# Side-chain requirements of a minibinder for a MarR family regulator

The starting design was a helical minibinder of 72 residues, modelled against a MarR family transcriptional regulator from Bacillota.

Target sequence: MQYYGHKISKTARVFSKKLNNVLSPMGLYSSQWGILMCLHYRSTLTQVQISNYLDVEAPTITRTLTRLEEMGWVIRAEGEDKRERYVSLSPQAQAKFPEWLDAAIQLEKAALRDIPEEDLATFNRILQKMNDNLNNLQLAESESEQDSAIS

Starting design: MTEREQLDRLNNLKARLEAAGDDDEKVLEVFLEAEELEEELEKKMPEFAKKEGEKQLGKLYKKIGEIARRKQ

This is the structural model for those sequences.
Amino acid sequence: MQYYGHKISKTARVFSKKLNNVLSPMGLYSSQWGILMCLHYRSTLTQVQISNYLDVEAPTITRTLTRLEEMGWVIRAEGEDKRERYVSLSPQAQAKFPEWLDAAIQLEKAALRDIPEEDLATFNRILQKMNDNLNNLQLAESESEQDSAIS
Amino acid sequence: MTEREQLDRLNNLKARLEAAGDDDEKVLEVFLEAEELEEELEKKMPEFAKKEGEKQLGKLYKKIGEIARRKQ
């Protein structure tokens, strides 16, 4: 059982719960926030691009986009590749995004209150290193498969 | 789990959403339970999810969005 992995999961759940509390009065939910941010800053994306950016499994992205479409926050469109499903923010979501963003920013500020900037910088480096270490495990498996194919 | 049990869960969510009105906490509870139910159905009862679950949950999500937009 990994101690730090458990602490990260717990903090993520607390953050998600608080984000739901501040966003839900405006009709958005924490499970959807990442997608809305992606679409806001990058305009139009495919489901694959969203999945890759957020590091979330494709079925989860598909379900969340369907919910967002039903709720009136995203619209589906074809882009350069007609086989790809592109999505973008609806006009209604574009209009509300500043309010959603402000609420999310205020929650972030509250979460970071009284934490020195140098500690936050160190925390960011630690998270990056942990992510790199975990991704290197996947690279090692790929190299093993490559060696087998040479045999 | 049975299709009757899942229809009852869907009907419960629908009734609770209707009763919630403008109560943001109750709407949030309905949304979170709908998310869990949708994922559970797709994993364990995919045929039911595609035929009945998707239809009923889609109506639920649409109503939640309408409530949010009317508050503006």
């Amino acid at each position: 059982m990994q101690y730090y992995g458990h602490k990260i999961s717990k903090t993520a759940r607390v953050f998600s719960k608080k984000l739901n509390n501040v966003l839900s009065p405006m009709g958005l939910y924490s499970s959807q926030w990442g997608i809305l941010m992606c679409l806001h800053y990058r305009s139009t994306l495919t489901q694959v691009q969203i999945s890759n950016y957020l590091d979330v499994e494709a079925p989860t992205i598909t379900r969340t986009l369907t919910r967002l479409e039903e709720m009136g926050w995203v619209i589906r469109a074809e882009g350069e590749d007609k086989r790809e499903r592109y999505v973008s923010l609806s006009p209604q979501a574009q209009a509300k995004f500043p309010e959603w963003l402000d609420a999310a920013i205020q929650l972030e500020k509250a979460a970071l209150r009284d934490i020195p900037e140098e500690d936050l910088a160190t925390f960011n480096r630690i998270l990056q290193k942990m992510n790199d270490n975990l991704n290197n495990l996947q690279l090692a498996e790929s190299e093993s498969e490559q060696d087998s194919a040479i045999s | 789990m049975t299709e009757r049990e899942q229809l009852d869960r869907l009907n419960n969510l629908k009734a609770r959403l209707e009763a919630a009105g403008d109560d943001d906490e109750k709407v949030l509870e309905v949304f979170l339970e709908a998310e869990e139910l949708e994922e559970e159905l797709e994993k364990k009862m995919p045929e039911f999810a595609k035929k009945e679950g998707e239809k009923q949950l889609g109506k639920l999500y649409k109503k939640i969005g309408e409530i949010a937009r009317r508050k503006q």

The binder rested on the target mainly through helices 2 and 4. Along helix 2, D24 lay against target P25, L28 and F31 met target Y29, and E35, E38 and E42 faced target R63 and R67. From helix 4, Y61 reached target R67, I64 met target Y29, and R69 lay beside target M71 and W73. All structures and binding outcomes described here were computed, not measured.

## The acidic face of helix 2 and the amino terminus

With E35Y, predicted binding came out far weaker than for the parent sequence, the best design up to that point. Binder E35 had made a hydrogen bond to target S31 and a salt bridge with target R67, whereas the mutant could not be placed reliably. A bulky, neutral ring probably could not replace the carboxylate.

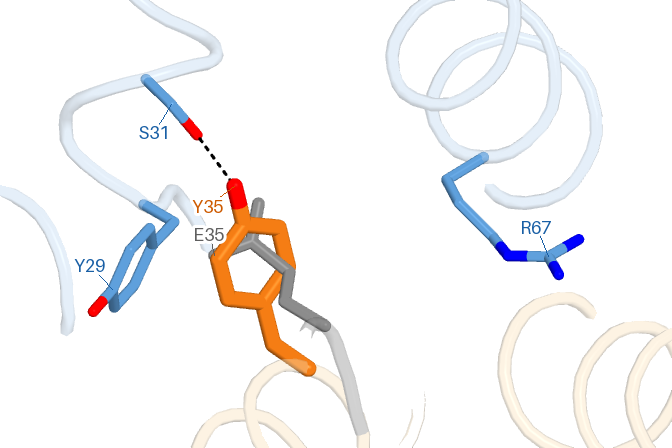
E35Y beside target Y29, S31 and R67, with the old side chain gray, the new one orange and target residues blue. Each close-up shows one of several predicted models, with close polar atoms joined by dashes; the discussion ignores those that don't recur across predictions.

As predicted here, T2K would leave binding about the same. Neither threonine nor lysine made a lasting contact with the target from this terminal loop, and the parent sequence was kept.

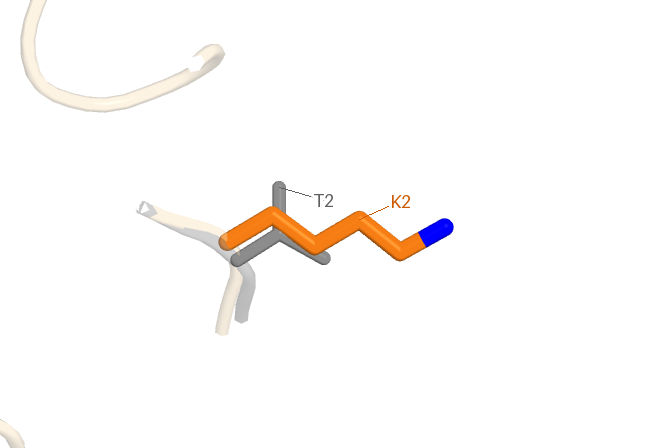
T2K, with no target residue near enough to be drawn.

## The surface around target Y29 and W73

R69A was likely, relative to the parent sequence, to be detrimental to binding. The arginine had donated a hydrogen bond to the backbone of target M71 and leaned on target W73 and Q92. Alanine has neither the reach nor the donor group, which may explain why the mutant's position became uncertain.

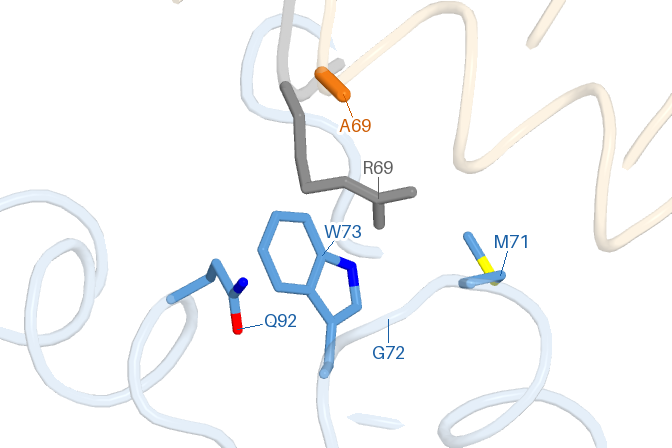
R69A with target M71, G72, W73 and Q92.

With F31L, modelled binding came out far weaker than for the parent sequence. The binder's phenyl ring had rested against target Y29 and M71, and no dependable arrangement emerged with leucine. Hydrophobic character alone was apparently insufficient without the shape of that ring.

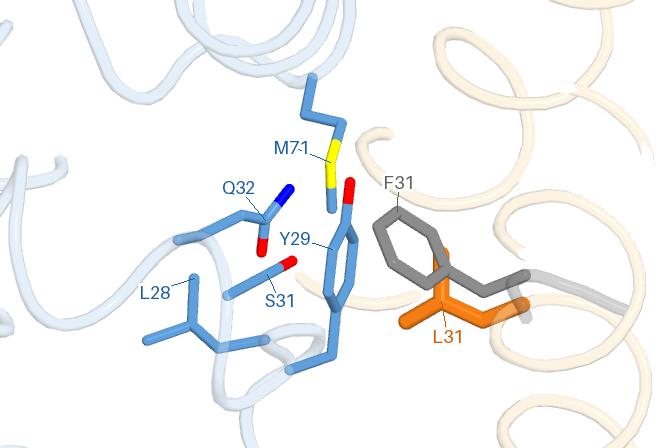
F31L among target L28, Y29, S31, Q32 and M71.

According to the prediction, L32Y would make binding far weaker. Binder L32 had only grazed target N20, so lost contacts hardly explained the result. Tyrosine may have been too large, although the complex was too uncertain to show this.

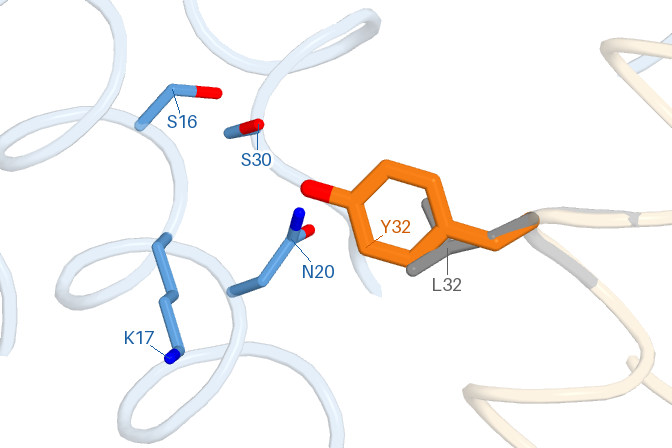
L32Y laid onto the parent's pose, near target S16, K17, N20 and S30.

D24K and F31A together were predicted to be highly detrimental. Binder D24 had touched target P25, and F31 had covered target Y29 and M71; neither replacement could be located with confidence. Loss of the ring was a plausible cause, given F31L, but the charge reversal could also have contributed.

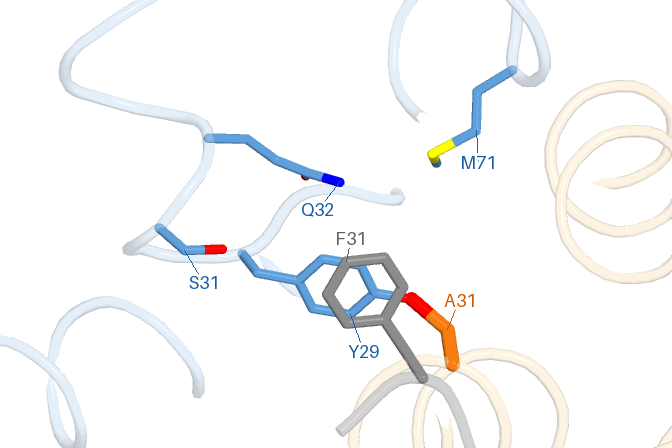
F31A with target Y29, S31, Q32 and M71.

With L28F and R69Q, computed binding came out weaker than for the parent sequence. Binder L28 had fitted against target N20, S24 and Y29, while R69 had bonded to the backbone of target M71. The mutant had no clear placement, and either the larger ring or the shorter, neutral glutamine might have been responsible.

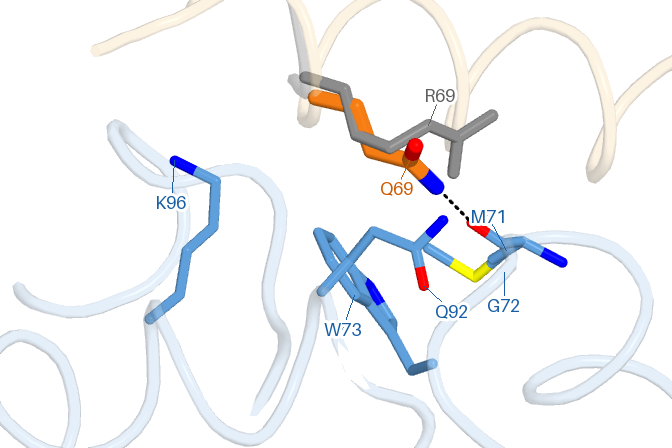
R69Q with target M71, G72, W73, Q92 and K96.

On this prediction, D24M would weaken binding greatly. The binder's aspartate had sat against target P25, but methionine left the docking unresolved. A longer, nonpolar side chain seemed ill suited to this end of helix 2.

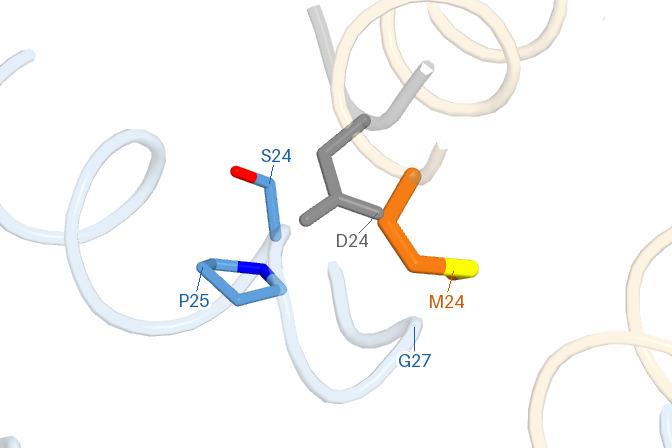
D24M beside target S24, P25 and G27.

A68L was likely to be strongly detrimental to binding. Binder A68 had lain just within reach of target M26, G27 and W73, and the mutant found no convincing fit. Glycine lets a neighbouring helix approach closely, so leucine probably demanded more room than was available.

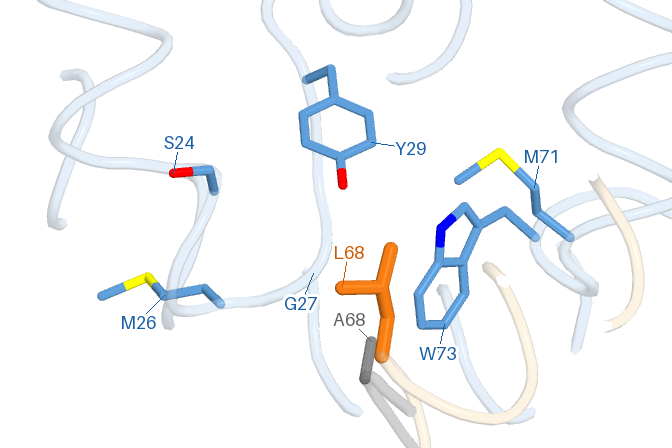
A68L among target S24, M26, G27, Y29, M71 and W73.

With L28Y, predicted binding fell far below that of the parent sequence. The leucine's contacts with target N20, S24 and Y29 gave way to an ill-defined complex. In keeping with the mutant carrying L28F, this suggested that the site accommodated an aromatic ring poorly.

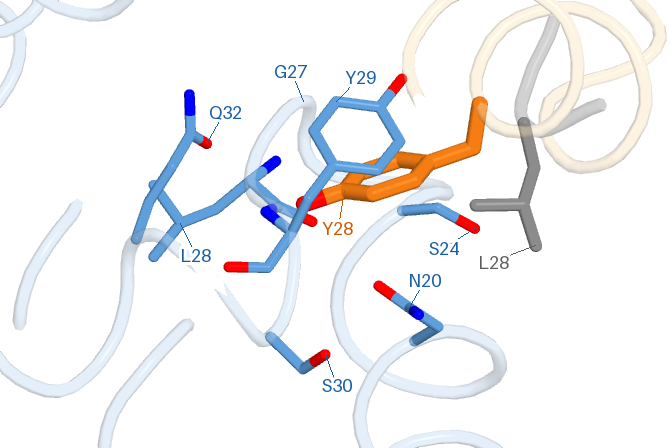
L28Y laid onto the parent's pose, among target N20, S24, G27, L28, Y29, S30 and Q32.

## The rim and centre of the interface

On this prediction, D24S with A49Y would make binding stronger, and the mutant became the parent sequence. Binder S24 only brushed target S24 and P25, while Y49 reached lightly to target R63 and R67, where alanine had made no steady contact. Packing of binder E42 against target R63, and of binder R69 against target Q92, was lost. Either the small polar serine or the tyrosine near the arginines could have supplied the gain.

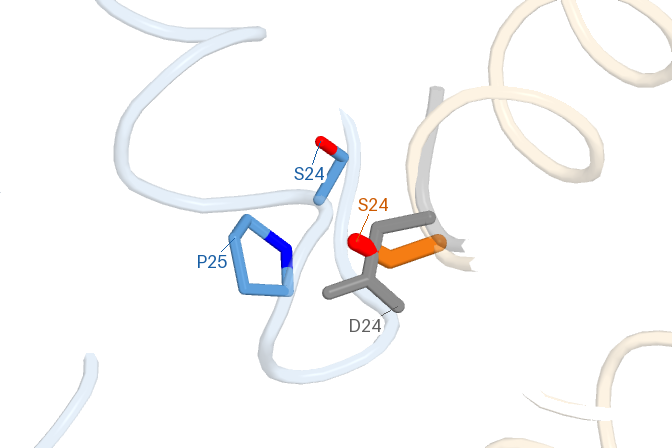
D24S beside target S24 and P25.

F31W with R69L was expected to be highly detrimental relative to the new parent sequence. Binder F31 had contacted target Y29, Q32 and M71, and R69 had engaged target M71 and W73. No trustworthy placement remained. The indole may have been too large, and leucine could not supply the side-chain hydrogen bond, but these effects were not separated.

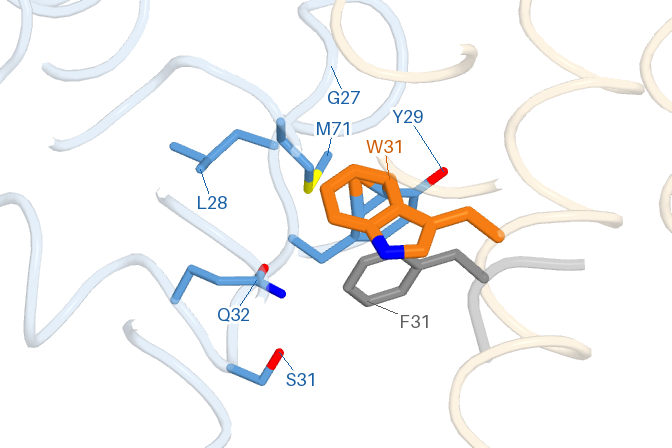
F31W among target G27, L28, Y29, S31, Q32 and M71.

With L28N and G58Y, modelled binding came out far weaker than for the parent sequence. Asparagine put a polar amide where leucine had met target N20, S24 and Y29, and tyrosine added bulk where glycine had skimmed target R67 and E70. Either could have left the complex so poorly defined.

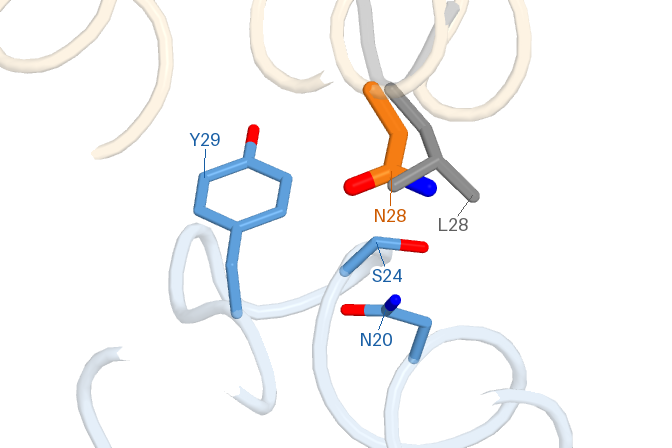
L28N laid onto the parent's pose, near target N20, S24 and Y29.

According to the prediction, the binder changes S24I and A68K would make binding far weaker. The serine had lightly touched target S24 and P25, and A68 by now nestled against target G27 and W73. The mutant could not be positioned reliably, echoing D24M and A68L and suggesting again that these sites resisted bulk.

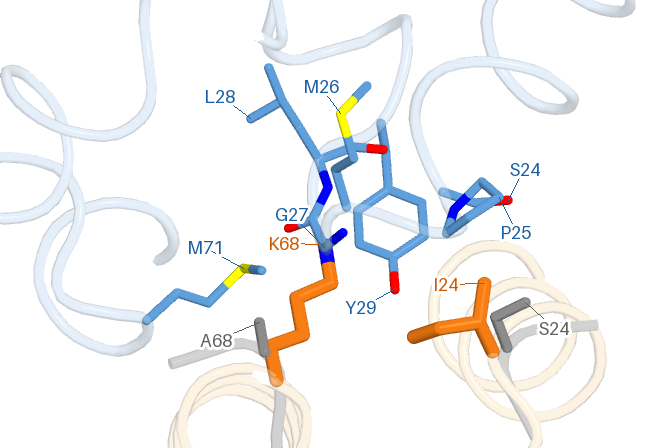
A68K and S24I laid onto the parent's pose, with target S24, P25, M26, G27, L28, Y29 and M71.

## Target R63, R67 and their surroundings

Y49W was likely, relative to the parent sequence, to be detrimental to binding. Tryptophan lost the tyrosine's light contact with target R63 and R67. Binder Y61 also parted from target M71, although binder E42 regained its packing on target R63. Tyrosine's hydroxyl or smaller ring appeared to suit this position better.

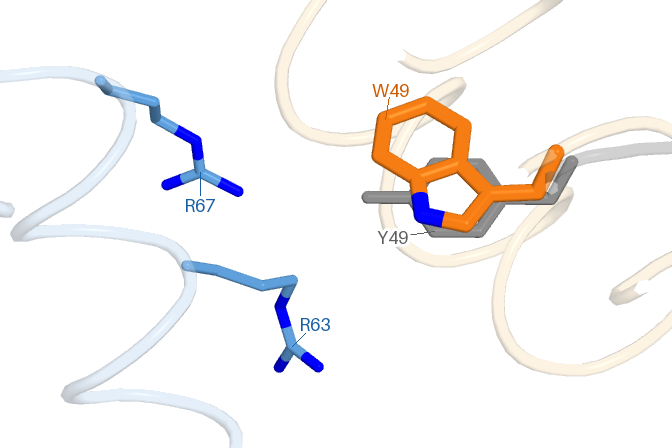
Y49W with target R63 and R67.

With F31T and K62N, computed binding came out far weaker than for the parent sequence. The changes removed the ring that met target Y29, Q32 and M71 and the lysine that lay against the acidic target E70, leaving the binding mode uncertain. The result fitted the other substitutions of F31 but did not isolate either change.

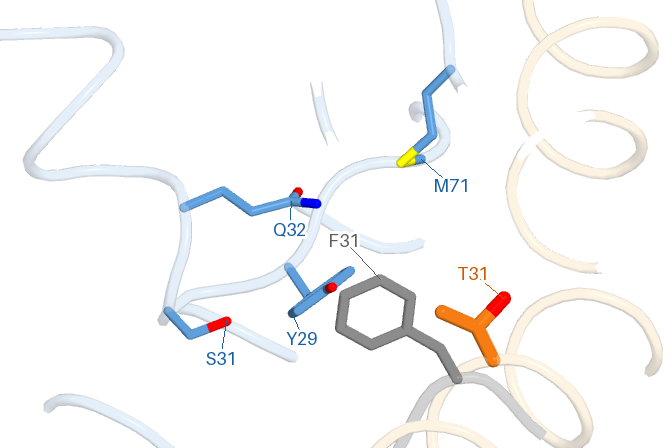
F31T with target Y29, S31, Q32 and M71.

On this prediction, E54N would make binding far stronger, and it was carried forward. The glutamate had scarcely met target R67, whereas asparagine formed a hydrogen bond to it, and binder R69 recovered its contact with target Q92. A well-placed neutral acceptor seemed to matter more here than an opposite charge on a longer side chain.

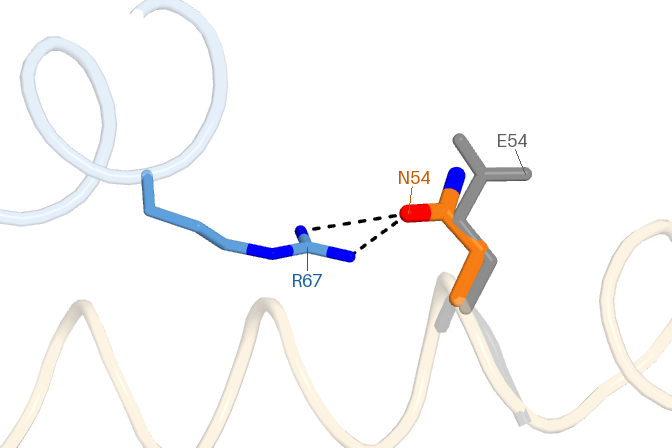
E54N beside target R67.

E38D was likely, relative to the updated parent sequence, to be beneficial for binding, and it too was kept. Aspartate preserved the packing against target R63 and the salt bridge with target R67, while binder E39 newly settled against R63. Shortening the acid may have let its neighbour approach without sacrificing the charge pair.

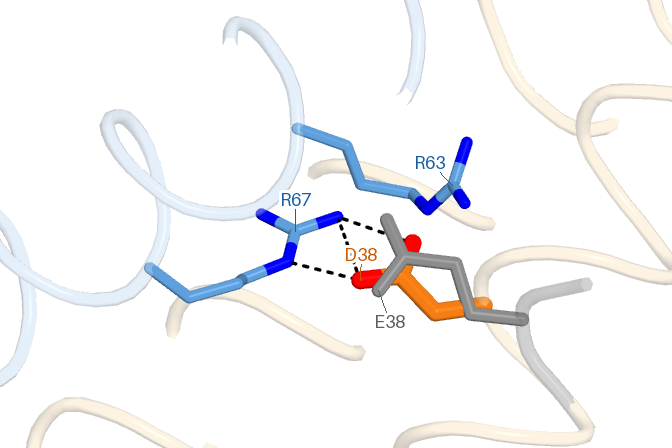
E38D with target R63 and R67.

## What the target wants from a binder

The best design carried D24S, E38D, A49Y and E54N. It ranked far above the start, and its interface was predicted with confidence.

Final design: MTEREQLDRLNNLKARLEAAGDDSEKVLEVFLEAEELDEELEKKMPEFYKKEGNKQLGKLYKKIGEIARRKQ

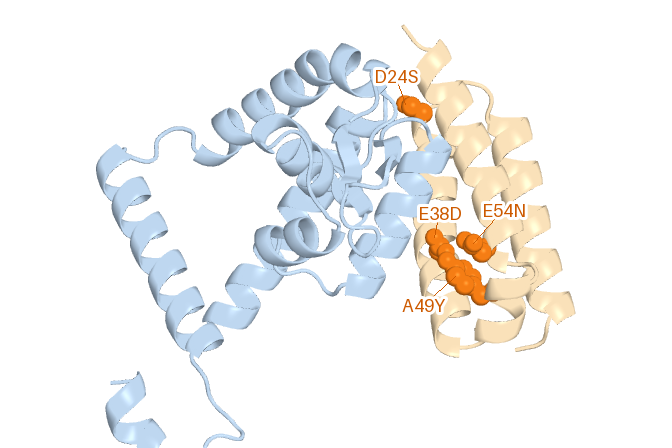
The whole final complex, with the target pale blue, the binder pale orange and side chains that differ from the start as orange spheres.

The predictions favored a closely fitted hydrophobic patch against target Y29, formed by binder L28, F31 and I64. Every mutant that replaced L28 or F31 fared worse, whether the new residue was larger or smaller. Nearby, they favored a small alanine at binder position 68, against target G27 and W73, and an arginine at 69 that could reach the backbone of target M71.

Around the target's arginines, they favored acids and hydrogen-bonding groups of suitable length. Binder D38 paired with target R67 and binder E42 with target R63, while binder Y49 and N54 both hydrogen-bonded to R67 in the final model. Binder Y61 lay against target R67 and M71, and binder E35 kept its hydrogen bond to target S31. The roles of binder E42, Y61 and I64 rested on modelled contacts alone.

At binder position 24, a short polar residue was preferred. The predictions argued against added bulk at binder positions 24, 28, 32 and 68, tryptophan at 49, and trading the polar contacts of E35 or R69 for side chains unable to reproduce them.